The target is RsmD, the 16S rRNA (guanine(966)-N(2))-methyltransferase of Buchnera aphidicola.

Target sequence: MKKKSYKKKRIRIIGGFLKKKLLQVKETLNNRPTTNKKRETLFEWLRDSIKNSNCLDCFAGTGALGIEAISRGANKVLLLENNKMIISYIYKNIFNIPNISAIKIDALKWLKKKGIPYDIIFLDPPFKSNLLQKAISLLEKNNWIKPSSIVYIEKSKKYNLVNIPKSWILKKNTKNKNNEYFLYIKKKI

Starting nanobody, numbered sequentially along the chain: EVQLVESGGGLVQPGGSLRLSCAASGVTSSDYRMGWFRQAPGKGREFVATHVRSDGDERTNYADSVKGRFTISRDNAGNSVYLQMNSLRAEDTAVYYCLFQEYTAGGGRPFNLYWGQGTQVTVSS

The two are predicted to dock like this:
Amino acid sequence: MKKKSYKKKRIRIIGGFLKKKLLQVKETLNNRPTTNKKRETLFEWLRDSIKNSNCLDCFAGTGALGIEAISRGANKVLLLENNKMIISYIYKNIFNIPNISAIKIDALKWLKKKGIPYDIIFLDPPFKSNLLQKAISLLEKNNWIKPSSIVYIEKSKKYNLVNIPKSWILKKNTKNKNNEYFLYIKKKI
Amino acid sequence: EVQLVESGGGLVQPGGSLRLSCAASGVTSSDYRMGWFRQAPGKGREFVATHVRSDGDERTNYADSVKGRFTISRDNAGNSVYLQMNSLRAEDTAVYYCLFQEYTAGGGRPFNLYWGQGTQVTVSS
Repeated sequence: MKKKSYKKKRIRIIGGFLKKKLLQVKETLNNRPTTNKKRETLFEWLRDSIKNSNCLDCFAGTGALGIEAISRGANKVLLLENNKMIISYIYKNIFNIPNISAIKIDALKWLKKKGIPYDIIFLDPPFKSNLLQKAISLLEKNNWIKPSSIVYIEKSKKYNLVNIPKSWILKKNTKNKNNEYFLYIKKKI
Repeated sequence: EVQLVESGGGLVQPGGSLRLSCAASGVTSSDYRMGWFRQAPGKGREFVATHVRSDGDERTNYADSVKGRFTISRDNAGNSVYLQMNSLRAEDTAVYYCLFQEYTAGGGRPFNLYWGQGTQVTVSS
């Protein structure tokens, strides 16, 4: 018995000037596509903040979050990805998009540098790693965020809640069967 | 610091040719994209052509509207990129911007994308 079809994994940009763009993705065990529903929810949360923002996507993967951000009017977007194969697909997806950049680098190595504050930061690291906690610490320590910066965090429900700085105020959260999603804003002082 | 200087714009009749140049200084990266976007009055910046270098691989890419008429090329000395524009049409009228973007973590900078100031191309009878 022959099963009909195996779908190519496709990621479609949902809104903005790149609406309906299909991202080229590499099918690997380590390169999972985001769902359209997740990105719709996140960018509804960001609807009043995304325009003219500078965005950092620390664990870019396919680049879907950062590419959605530039499509919806972000000023500049930087994508970080350390996997050679994955970032080559990012380059294929962004070559014709203005004001978006990608760097092949380990996110923690990048965040250890003296930073420039971003308006919006996406933290969607691979699960089963302590990368999330380390990235949060480096963002706070090394000048990658400022008062009113927004930090998006995705984590698996299987792992304990990380230590969030007291100056980060939870604004939005949601969850599904396997994952939790948070939007924090760094408090003004 | 990367600096970009565009040149070669001007007025030309339909069917004519122009060659745009973009000279980059301060470039140290081996992985990058460099190329051309354009902006007509009242519109956003539109992709025209890029040269992408990554992991020793080089690729050129063109917008569908310019394929077969425009050719992007690079000068190994001085880090210049050129756009040869042939068979120009009225719809090619725009300000043409050079873009340079590093794909490596050179110099410790957190964002590595640069634009030129633009050069006007006008295609008119």

None of these binders was made or tested, and all structures and binding effects are predictions.

The first step was A105M, in the binder's CDR3, where alanine only grazed the target's W110. The variant was predicted to bind better and became the parent, the design on which further mutations were built. Methionine packed against the target's I103, probably because its longer side chain reached a hydrophobic surface that alanine could not. The binder's R33, L99 and L113 also gained contact with the target's P98.

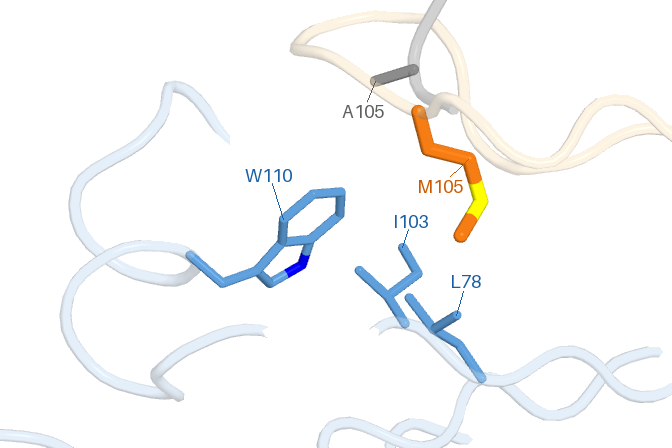
A105M near the target's L78, I103 and W110, with the old side chain gray, the new one orange and target residues blue. In every panel, a dashed line is a polar contact in that particular model; the text follows the consensus of the predictions, so the two can differ.

The next step paired R33V in CDR1 with M105V. The arginine had hydrogen-bonded to the target backbone at F95, I97 and P98, and the methionine had rested on the target's I103. Predicted binding was far worse, and the parent was kept. No reliable bound structure emerged. Valine's side chain cannot form hydrogen bonds and is shorter than methionine's, so either mutation could have been responsible.

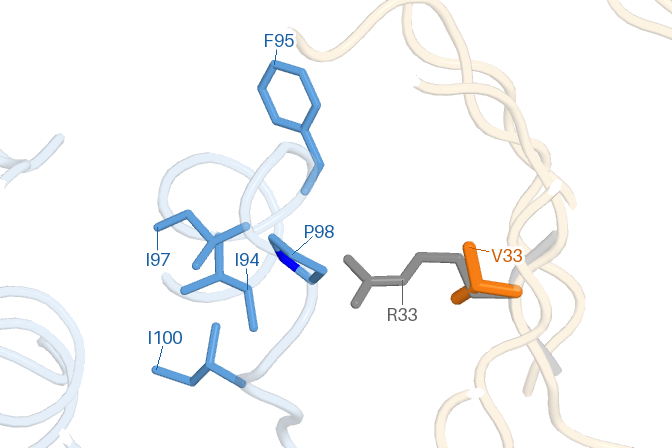
R33V laid onto the parent's pose, beside the target's F95, I97 and P98.

F111Q replaced a CDR3 phenylalanine that lay against the target's K76, V77, N99, I100 and S101 and bonded to K76 through its backbone. This variant was expected to be a weaker binder and was dropped. Glutamine kept only a faint contact with K76, suggesting that a flexible polar side chain could not cover the patch as the flat ring had.

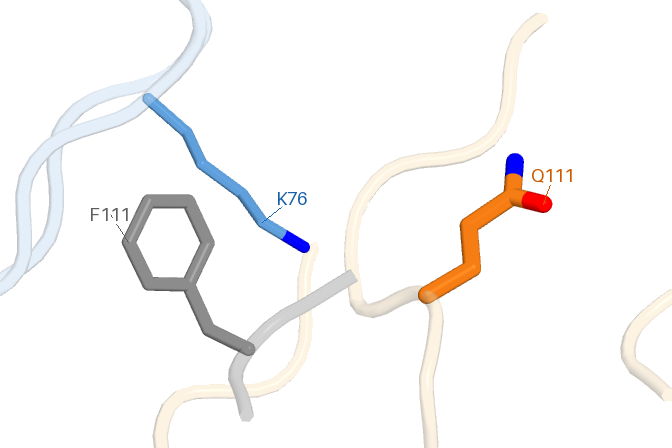
F111Q beside the target's K76.

Two CDR3 mutations, Y103V and N112E, came next. The tyrosine had lightly touched the target's S101 and A102, while the asparagine hydrogen-bonded to its K76. Together they were predicted to bind better, and both were carried forward. Valine made only light contact with the target's S101 and I103, and glutamate formed a salt bridge with K76. Charge pairing and reduced bulk may each have helped, but this step could not separate them.

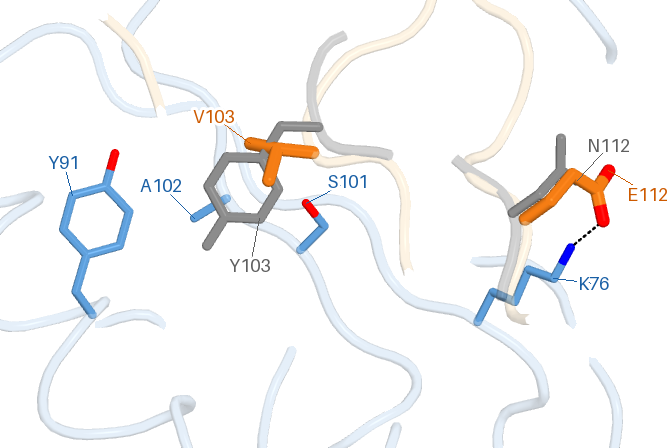
Y103V and N112E with the target's K76, Y91, S101 and A102.

M105P returned to the methionine, which in the new parent just brushed the target's W110. The prediction was for a stronger binder, and this variant became the parent. Proline packed on the target's L78 and W110. Nearby, the binder's T104 settled against W110, and its G108 made a backbone-to-backbone hydrogen bond with the target's I116. Although some contacts with the target's P98 were lost, the rigid ring probably held CDR3 in a better-fitting shape.

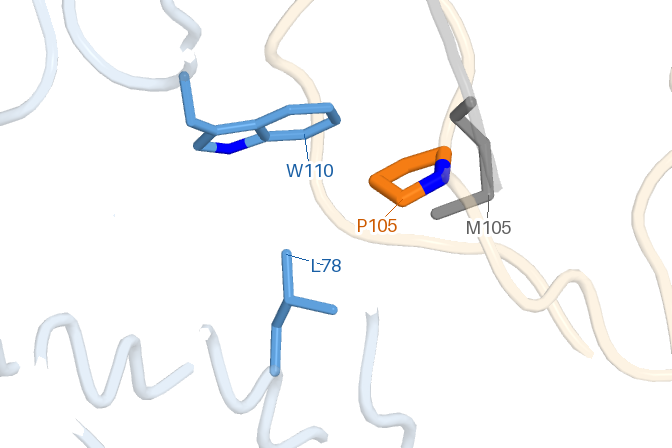
M105P with the target's L78 and W110.

R109Y and L113E were then combined in CDR3, where the arginine had packed on the target's I116 and the leucine on its N99. The pair was predicted to bind far worse and was discarded. With no dependable model of the complex, the cause stayed uncertain. Placing a charge at a packed position may have been costly, as may exchanging a flexible side chain for a stiff ring.

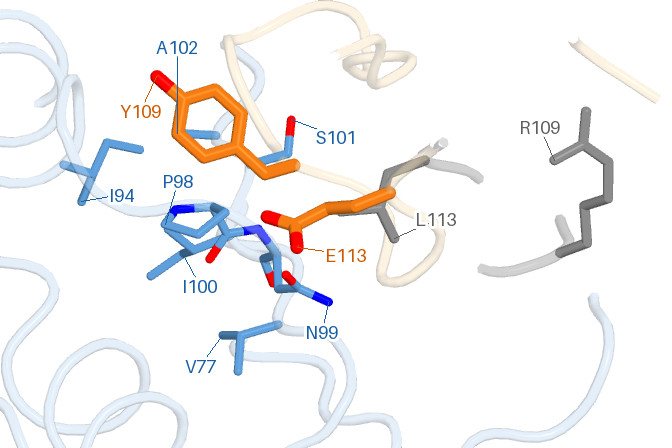
R109Y and L113E laid onto the parent's pose, near the target's P98, N99, I100 and S101.

Another step joined R33S to L113E, changing the arginine that bonded to the target backbone at F95 and I97 and the leucine that lay on the target's N99. A much weaker binder was expected, so the parent stood. Again there was no convincing bound pose. Serine was probably too short to replace arginine, but the accompanying glutamate prevented assigning the loss to it.

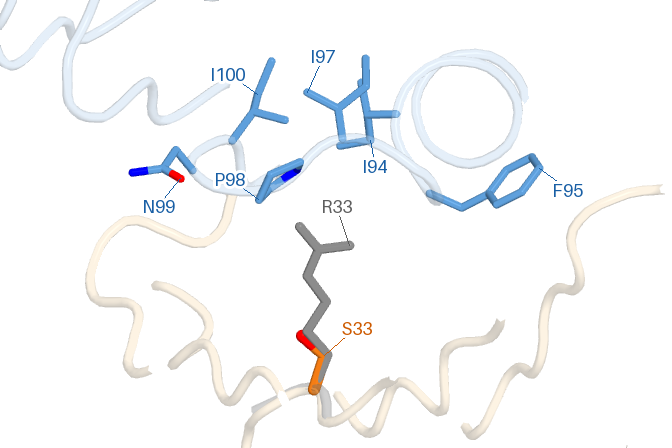
R33S laid onto the parent's pose, beside the target's F95, I97 and N99.

L99V and T104S each shortened a CDR3 side chain. The leucine had marginal contact with the target's P98, and the threonine packed on its I103 and W110. The variant was predicted to bind much worse and was not kept. Valine had no steady target contact, while serine retained I103 but lost W110. The binder's P105 also left the target's L78, and its G108 lost the bond to I116. Threonine's methyl group may have helped seat the loop, though the leucine could have mattered too.

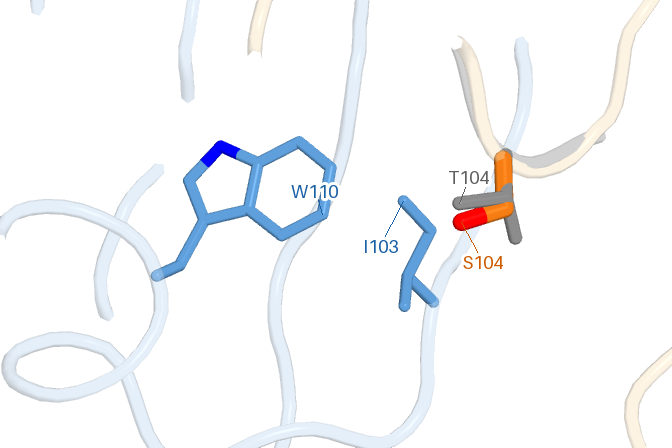
T104S with the target's I103 and W110.

G107N and G108Y put side chains on adjacent CDR3 glycines. G107 had skimmed the target's W110, K113 and K114, and G108 had made the backbone bond to its I116. Binding was predicted to be worse, leaving the parent in place. Both new residues touched the target's K114 and I116 only lightly, the backbone bond disappeared, and the binder's T104 came off the target's I103. The added bulk may have distorted the turn.

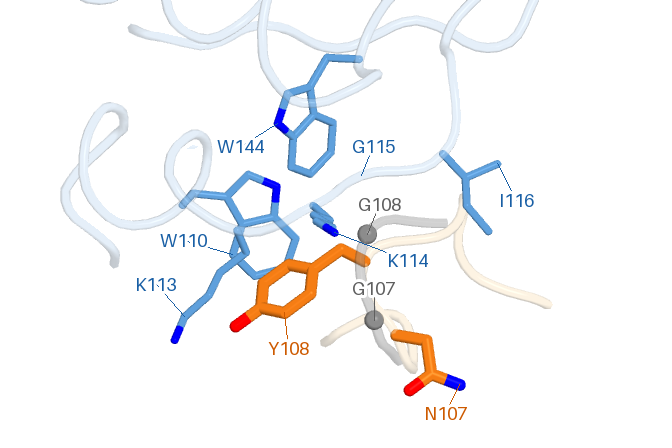
G107N and G108Y near the target's W110, K113, K114, G115 and I116.

G108R changed only the glycine bonded to the target's I116. The result was expected to be a far weaker binder and was set aside. Arginine made little contact with I116, and the binder's Q101, V103 and T104 lost interactions with the target's N99, S101 and I103, respectively. A large side chain here seemed to unsettle much of CDR3, and its positive charge may have been unwelcome on this lysine-rich target.

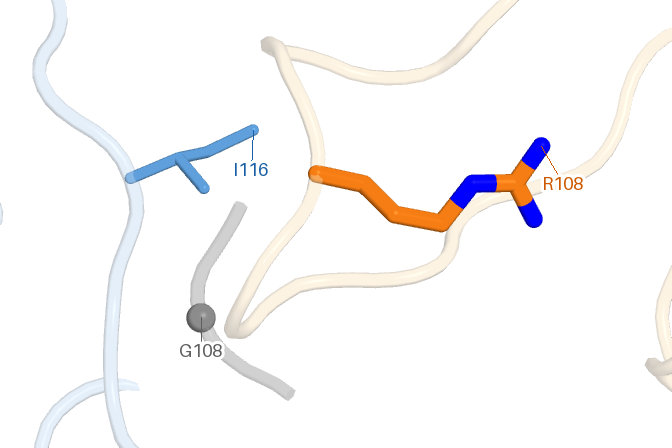
G108R beside the target's I116.

F111G removed the ring that, in this parent, covered the target's K76, V77, L78, N99, I100 and S101. The variant was predicted to bind far worse and went no further. The binder shifted on the target, and glycine was left with a backbone hydrogen bond to S101. New contacts elsewhere did not compensate, which suggested that the ring both buried surface and fixed the loop's position.

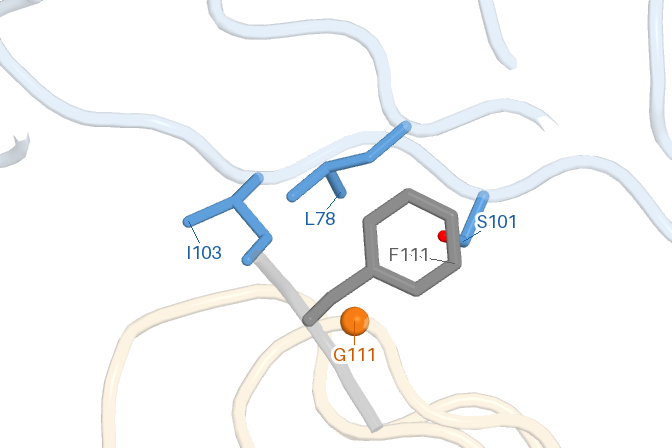
F111G with the target's L78, S101 and I103.

G108S placed a small polar side chain on the glycine whose backbone bonded to the target's I116. It was predicted to bind about as well as the parent, which was retained. Serine lost the bond and only grazed I116, but the other contacts held. That bond therefore appeared dispensable, and size looked the likelier problem with larger residues here.

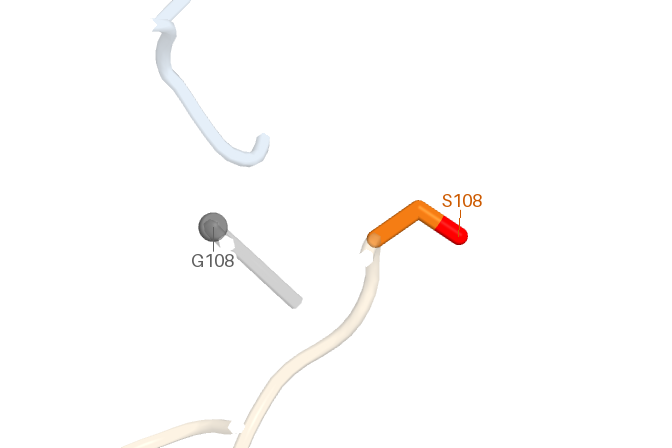
G108S, with no target residue close enough to be drawn.

V103Y restored the original tyrosine where valine now made a backbone hydrogen bond to the target's S101. The reversion was expected to be a much weaker binder, so valine stayed. Tyrosine only brushed the target's S101 and A102, the backbone bond was gone, and the binder's Q101 lost its bonds to the target backbone at N99 and I100. In this parent, the compact valine apparently let CDR3 lie closer to the target strand.

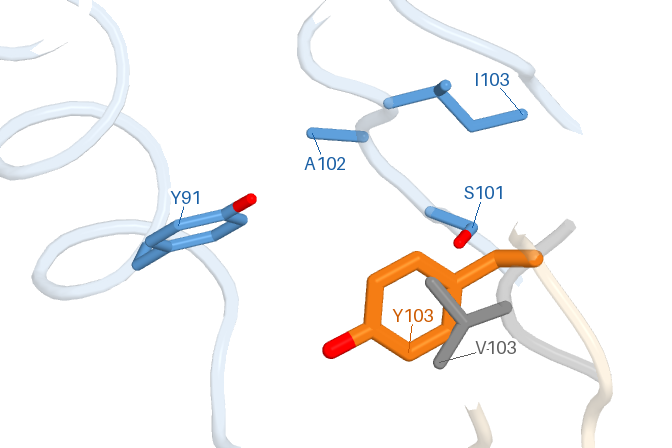
V103Y with the target's Y91, S101, A102 and I103.

R33N was a single mutation of the CDR1 arginine that bonded to the target backbone at F95 and I97. Predicted binding was far worse, and the variant was rejected. No credible complex was obtained, and this time no second mutation shared the blame. Asparagine can donate hydrogen bonds, but it probably lacked the reach and charge to engage the carbonyls of this target loop.

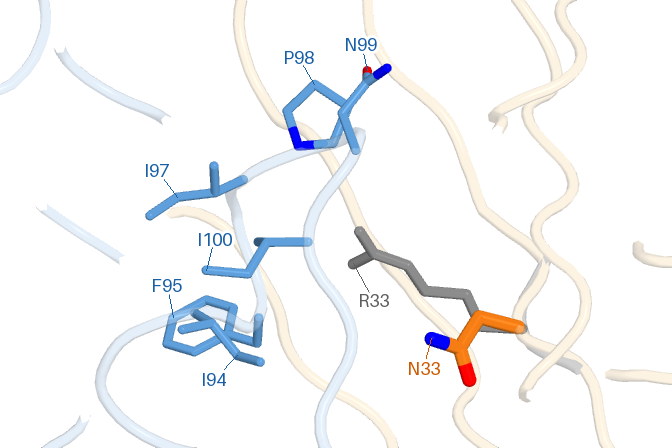
R33N laid onto the parent's pose, beside the target's F95, I97 and P98.

R59P altered a CDR2 arginine that packed on the target's Y91. The variant was predicted to bind worse and was not adopted. Proline still packed on Y91, joined by the binder's E58, but the binder's R33 lost its bonds to the target's F95 and I97. The local contacts did not explain the decline; proline may have reshaped CDR2 and disturbed R33 indirectly.

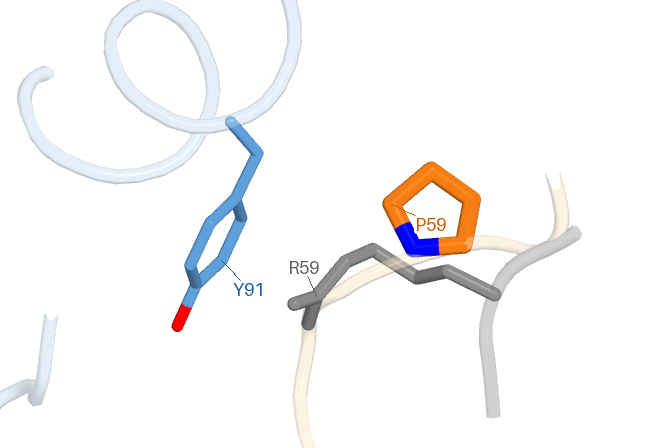
R59P beside the target's Y91.

R33K was combined with F111N. The arginine had held the target backbone at F95 and I97, and the phenylalanine had covered the target's K76 to L78 and N99 to S101. A far weaker binder was expected, and the parent remained. Lysine bonded to the target backbone at I97 and I100, whereas asparagine kept contact only with K76. The binder's Q101 and V103 also lost their hydrogen bonds. Losing the ring fitted the earlier results at 111, but lysine's share was unknown.

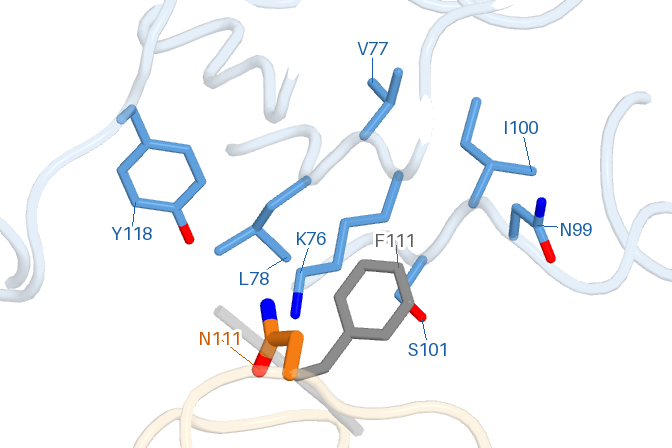
F111N with the target's K76, V77, L78, N99, I100 and S101.

The best design overall came from the M105P step. It carried Y103V, A105P and N112E relative to the starting nanobody and was predicted to bind far better, with a confidently modelled interface.

Final sequence: EVQLVESGGGLVQPGGSLRLSCAASGVTSSDYRMGWFRQAPGKGREFVATHVRSDGDERTNYADSVKGRFTISRDNAGNSVYLQMNSLRAEDTAVYYCLFQEVTPGGGRPFELYWGQGTQVTVSS

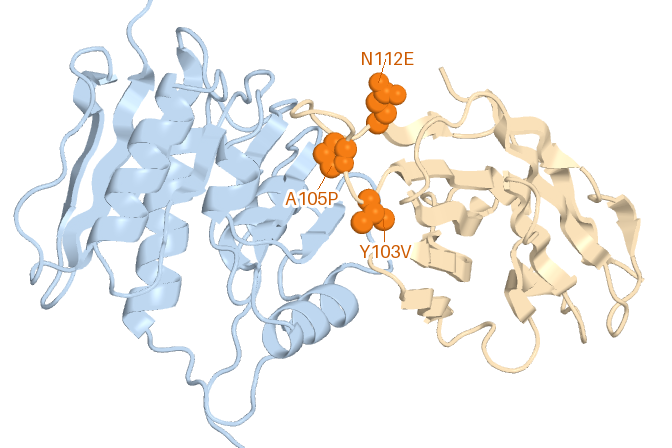
The final complex, with the target pale blue, the binder pale orange and the side chains that differ from the start as orange spheres.

The predictions favored arginine at binder position 33, reaching the target backbone at F95 and I97, and phenylalanine at 111, covering the target's K76 to L78 and N99 to S101. Between these anchors, they favored a close-fitting CDR3, with Q101 and a compact V103 bonded to the target's N99 to S101, and T104 and a rigid P105 against its W110. Position 108 was best kept small, as glycine or serine. The case for E112 was less certain, since it was never tried alone and its salt bridge was absent from the final model. The binder's F37, F47, N61 and W115 packed on the target loop from F95 to P98, and its P110 on the target's N54, I116 and Y118, but none was varied.

The predictions disfavored shorter side chains at binder position 33, glycine or polar residues at 111, bulk at 103 or 108, and proline at 59. L113E, R109Y, L99V and T104S also merited caution, although each was tried only alongside another mutation.